The surface in question was a stretch of helices and loops on a DUF559 domain-containing protein from an unclassified Demequina, largely hydrophobic with a few charges mixed in. A 64-residue minibinder covered it with two helices. Nobody measured binding here: every structure and outcome came from a computer prediction.

The target: MSVLENLDIAALCTSPLEQVVLLDAALNRGLLDPGGLPFLRHGTEARRRWVVSSVDARAQSLLESIARVELREAGLTVIPQAEIAGVGAVDLLVEGHVVVETDGYEFHRRRDQFARDRDRDRQLALDGYATLRYASGDVLRDPGRIVEDVVAVLWRRGWFSPTVRTNLDRAARVSGPRWWSLPASRH

The starting binder: MADRRFKELYLRALLAIGRPLYGMRKRGVPPEERRRAFLKYMLRLEEVFRRYRRRERRRRRRRR

Computed backbone of the complex, before any changes:
């Protein structure tokens, strides 16, 4: 049984977002060819379409996958692993202004890693970015908080452009029960 | 060769999540508990992959 067939069967056991997490991991690690995604067969057609449109191979952790999907579902533009001059890749760049960084549970940082992180944060601030950093527990407990925080920053900093407003309004009009979210996930 | 073998084992671990989750669902385990089991398993696999990536980076630097 192929990798894709096994990940497709996972649809019988997982929420849509959980399936996206699995697919992102397989894609990111080079274990799955993205060309196979249109051939997913299990679950409703609506679920399959949503999953295919929601995966992103750039996600390096489930935390990035979850945060990205939450932000995109709210109508925000998200670039995963965005390269920023003098900084390198950030986890998520939202609307070109807000950097969202997620930290894992077992974050084994060395001294030189801490120094580089401080230098990166300083450079981001000097370049006019806002950086929001979340622990794994925060992402897993209440991923919607990330959306609320990003929107608040966009508003307070004057980055709430007409395009952002239009996209958020459109997403709000089509919002319904969050059928795609993690099991027992609310708000 | 070691890289290929590790990736094959990692893939098997990713694919293995479905059976336990299916069993929990059949037994009527609440959705929140199933979610926590999924997330815990995935976080463990991510740590395994991060350790592998660090070892590979050190190995490549030494070959230089």

Mutations always refer to the binder, and each design was built on and compared with the best so far, the incumbent.

## Design 1: L11E

We began in the binder's first helix, where L11 rested against target V3 and L31. L11E was worth a look, because it improved predicted binding, and it was carried forward. Glutamate kept both neighbors, so the contacts did not explain the gain. Perhaps its stem supplied enough packing while its charge suited an arginine-rich binder.

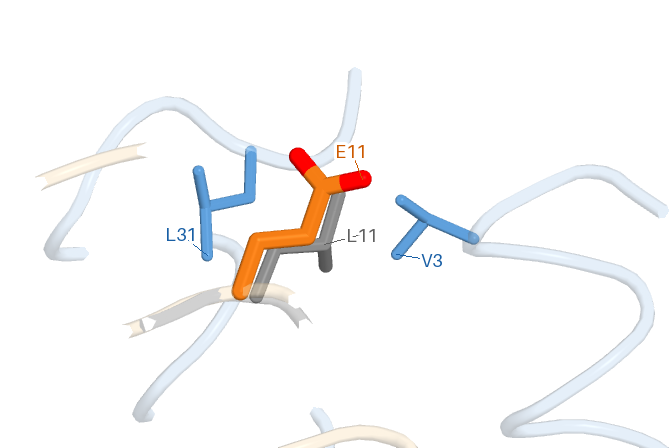
L11E beside target V3 and L31, with the old side chain gray, the new one orange and target residues blue. Each close-up shows one of several predicted models, with close polar atoms joined by dashes; the discussion ignores those that don't recur across predictions.

## Design 2: L15D

One turn along, binder L15 nestled against target V3, N6 and L7. Given L15D, the variant was expected to fall far short of the incumbent in binding. No reliable pose emerged. A short, charged side chain was probably a poor substitute for leucine on this mostly greasy patch.

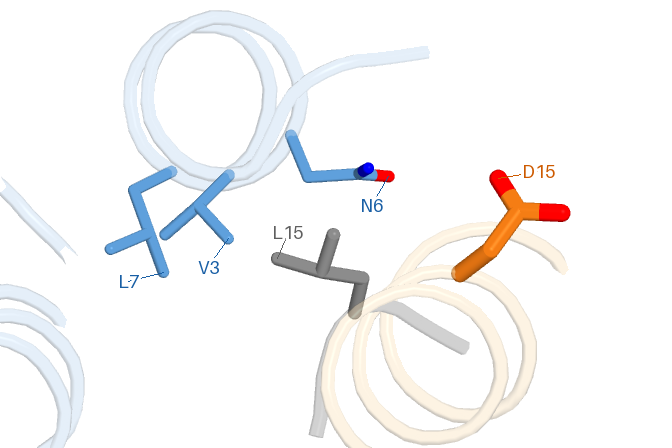
L15D with target V3, N6 and L7.

## Design 3: R53Y

R53, in the binder's second helix, had no lasting contact with the target. The modeled complex suggested that R53Y loosened binding greatly. Tyrosine found no steady partner either, leaving the loss unexplained.

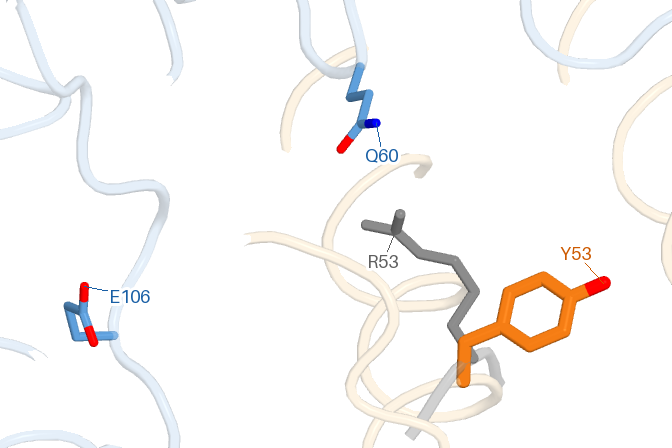
R53Y with target Q60 and E106.

## Design 4: E46D

Binder E46 lay against target S61 and L62, hydrogen-bonding to the L62 backbone. With E46D, the predicted grip tightened, and the mutation was kept. Aspartate retained that bond and the S61 contact, and formed a salt bridge with target R29. The shorter side chain seemingly placed its charge better. Elsewhere, binder M42 and L43 picked up target V21 and L140, respectively, while binder P31 eased away from target P183.

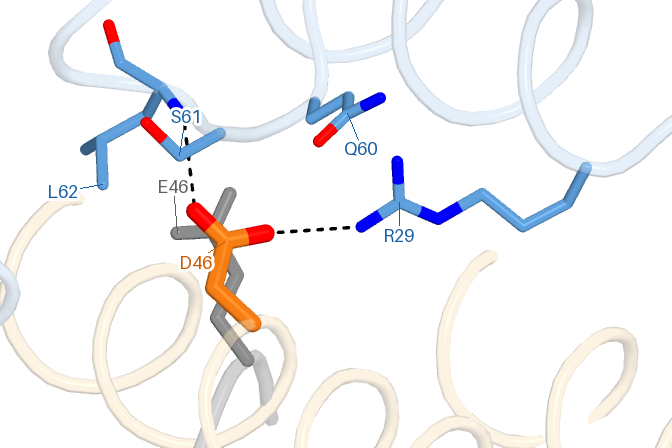
E46D among target R29, Q60, S61 and L62.

## Design 5: P31R

Early in the second helix, binder P31 now only grazed target P183. Next to be modeled was P31R, and it appeared to leave binding unaffected. Arginine did lean on P183, but this peripheral contact apparently added little. The incumbent stayed.

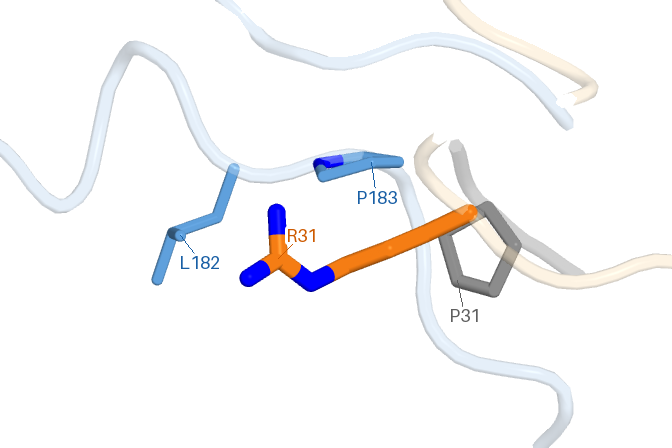
P31R near target L182 and P183.

## Design 6: Y22L

Binder Y22, in the first helix, covered target L12 and C13. The entry for Y22L read: binding likely on par with the incumbent. Leucine held only C13, and binder R35 lost target L182. The aromatic ring seemed dispensable, though the swap was not adopted here.

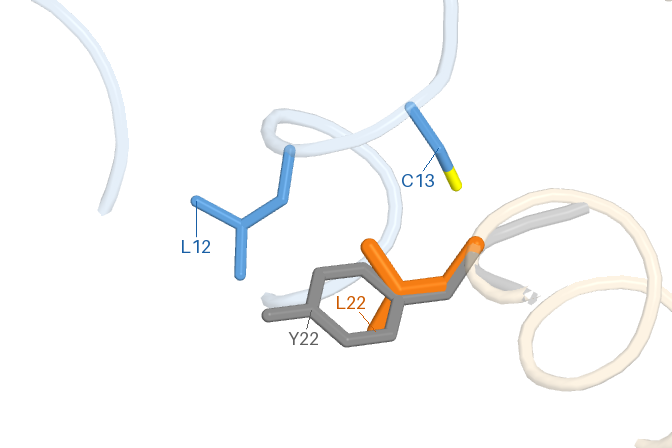
Y22L beside target L12 and C13.

## Design 7: L15R

We returned to binder L15 and its neighbors, target V3, N6 and L7. L15R deserved a look, because it severely impaired predicted binding. Arginine touched V3 and N6 and hydrogen-bonded to the backbone of target M1, but lost L7. With both charges faring badly, this position probably needed a hydrophobic side chain.

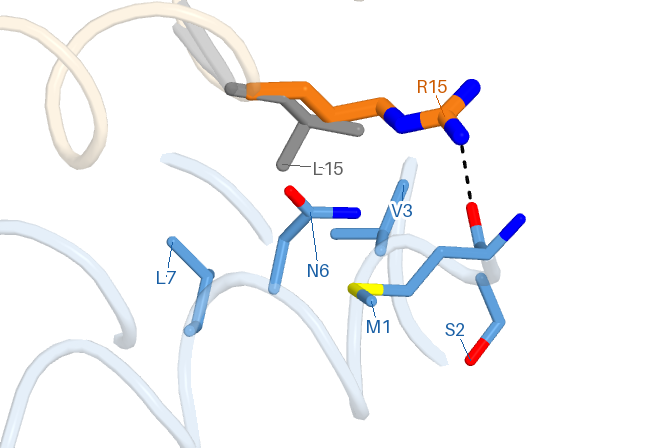
L15R with target M1, S2, V3, N6 and L7.

## Design 8: L14A

Next door, binder L14 sat on target A25 and A26. With L14A, the variant was expected to bind far more weakly than the incumbent. The model could not place it with confidence. Those small target alanines presumably left room that leucine filled and a methyl group could not.

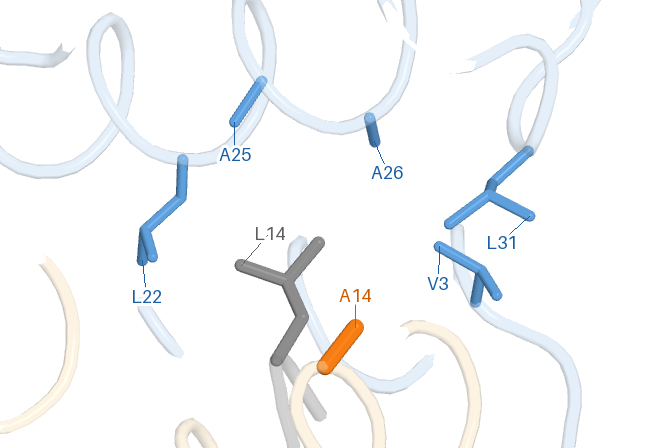
L14A amid target V3, L22, A25, A26 and L31.

## Design 9: Y10F/R35Q/F38L

Binder Y10 hydrogen-bonded to target R29 and lay against it and L31. Binder R35 rested on target L182 and P183, bonding to the latter's backbone, while binder F38 covered target E18, V21 and L22. The modeled complex suggested that Y10F/R35Q/F38L loosened binding sharply.

The pose shifted. F10 added target A25 but lacked the hydroxyl to bond with R29. Q35 bonded to target E18 and lost L182, and L38 touched target T14 and E18, abandoning V21 and L22. New backbone hydrogen bonds elsewhere evidently did not compensate. Lost hydrophobic packing was a plausible cause, but no single mutation could be blamed.

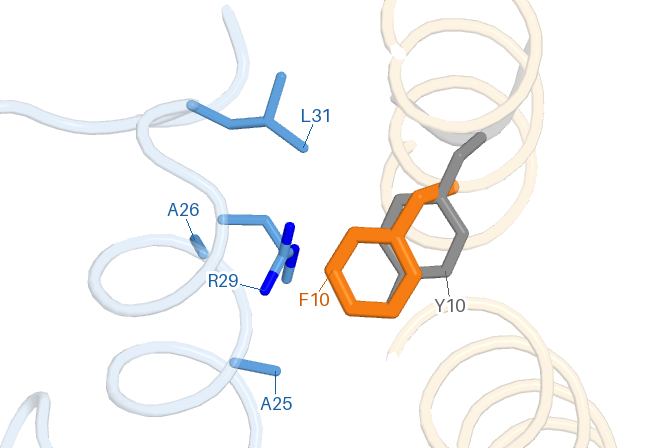
Y10F with target A25, A26, R29 and L31.

## Design 10: R58Y

R58, in the binder's arginine-rich end, had no regular target partner. Under R58Y, the predicted grip neither tightened nor loosened. Tyrosine also stayed clear of the target, which probably explained the indifference, although binder Y22 slipped off target L12.

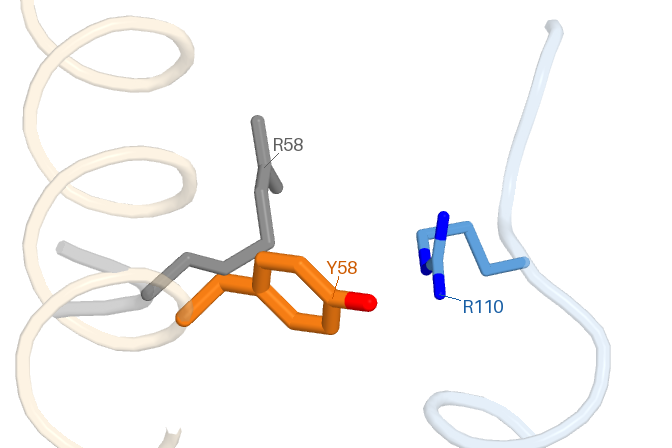
R58Y near target R110.

## Design 11: G18V/Y22L/P31R

Binder G18, in the first helix, scarcely reached target C13. Binder Y22 lay on target L12 and C13, and binder P31 brushed target P183. What was modeled here was G18V/Y22L/P31R, and it appeared to enhance binding. All three mutations were carried forward.

V18 settled onto target I9 and A10, L22 kept C13, and R31 met P183. Because Y22L and P31R had each been neutral alone, the likeliest contributor was valine, adding hydrophobic bulk where glycine offered none. It was never tried alone, however, so the combination may have mattered.

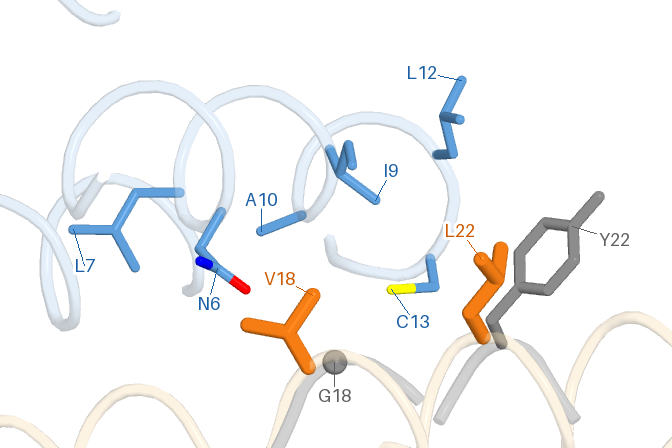
G18V and Y22L along target N6, L7, I9, A10, L12 and C13.

## Design 12: R50E

In the second helix, binder R50 made only glancing contact with target Q113. For R50E, the verdict was binding likely level with the incumbent. Glutamate had no stable partner, suggesting that charge mattered little here.

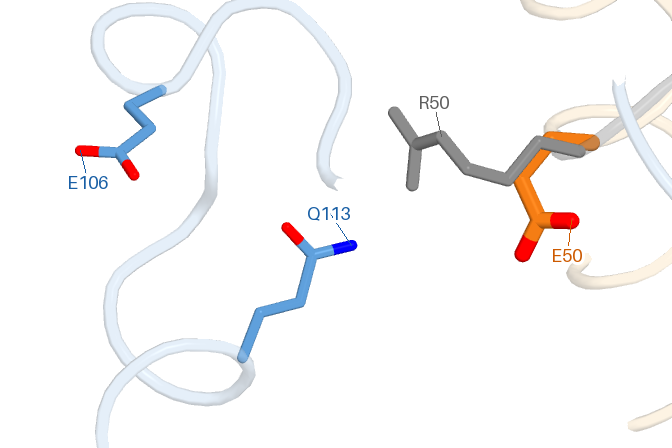
R50E near target E106 and Q113.

## Design 13: L15I

Binder L15 still lay on target V3, N6 and L7. L15I merited a look, because it did not move predicted binding. Isoleucine kept V3 and N6 and, like arginine, lost L7. Hydrophobic character therefore seemed more important than that particular contact. Leucine stayed.

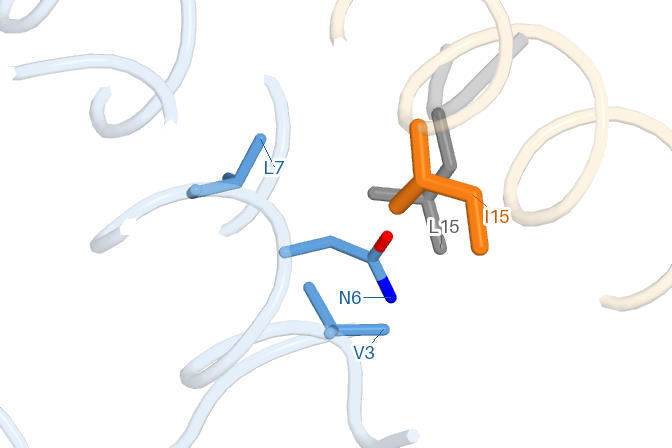
L15I against target V3, N6 and L7.

## Design 14: L43F

Midway along the second helix, binder L43 touched target L62, L63 and L140. Given L43F, the variant was expected to equal the incumbent in binding. The ring additionally reached target Y105 and S136, and binder R31 formed a salt bridge with target E18, while binder L15 lost target L7. Leucine apparently served this hydrophobic patch well enough, and was retained.

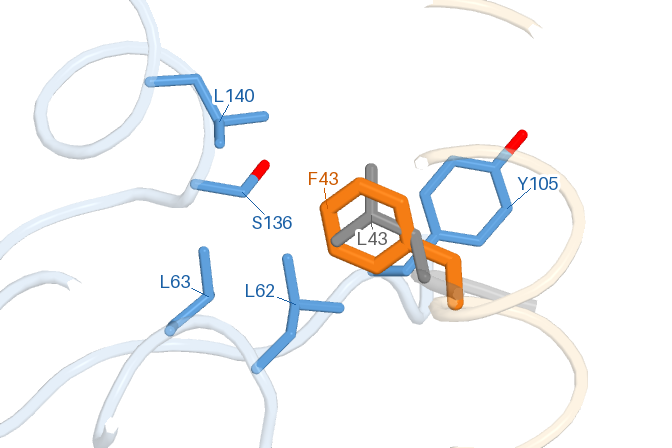
L43F among target L62, L63, Y105, S136 and L140.

## Design 15: G28R

G28, in the loop joining the binder's helices, stood apart from the target. The modeled complex suggested that G28R did not change binding. Arginine was apparently too remote to engage anything, and binder R25 lost its contact with target C13.

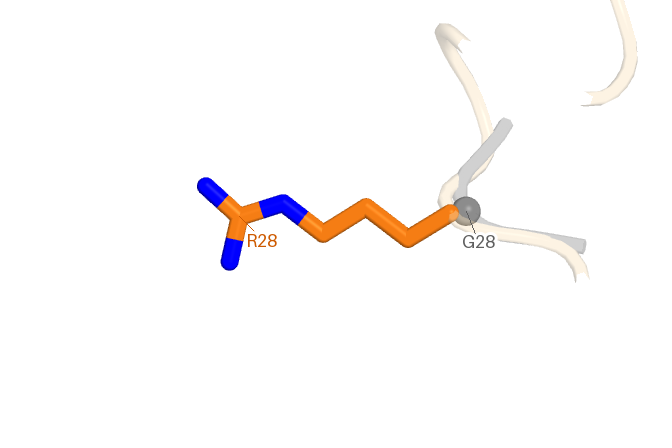
G28R, with no target residue close enough to draw.

## Design 16: R25H/R50E/R62A

Binder R25 hydrogen-bonded to the backbone of target L12 and touched C13. Binder R50 skimmed target Q113, and binder R62 had no steady contact. The predicted grip of R25H/R50E/R62A was neither tighter nor looser, so the incumbent stood. H25 kept C13 without the hydrogen bond, E50 met target Y105, and A62 remained free. Binder R31 again paired with target E18. Either these changes were minor or they offset one another.

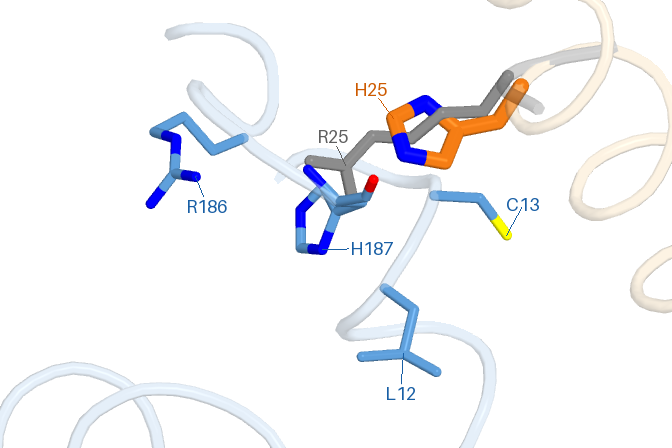
R25H with target L12, C13, R186 and H187.

## What this target wants

The best design overall was Design 11, carrying L11E/G18V/Y22L/P31R/E46D. Its interface was modeled with confidence, and it was predicted to bind far better than the starting binder.

Its sequence: MADRRFKELYERALLAIVRPLLGMRKRGVPREERRRAFLKYMLRLDEVFRRYRRRERRRRRRRR

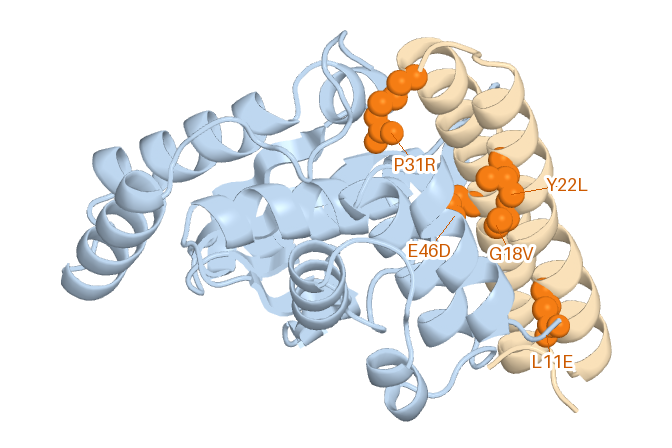
The final complex, with the target pale blue, the binder pale orange and the mutated side chains as orange spheres.

On the binder's first helix, the predictions favored a hydrophobic ridge: leucine at 14 over target A25 and A26, leucine or isoleucine at 15 against target V3 and N6, and probably valine at 18 on target I9 and A10. Beside it, glutamate was preferred to leucine at 11, and either tyrosine or leucine served at 22.

On the second helix, they favored aspartate at 46, facing target R29, and accepted leucine or phenylalanine at 43, against target L62, L63 and L140. Binder Y10, R35 and F38 looked worth preserving, though they were only changed together.

The predictions argued against charge at binder position 15, alanine at 14 and, for unclear reasons, tyrosine at 53. Single changes at 28, 31, 50 and 58 made little difference, and extra contacts alone did not guarantee tighter predicted binding.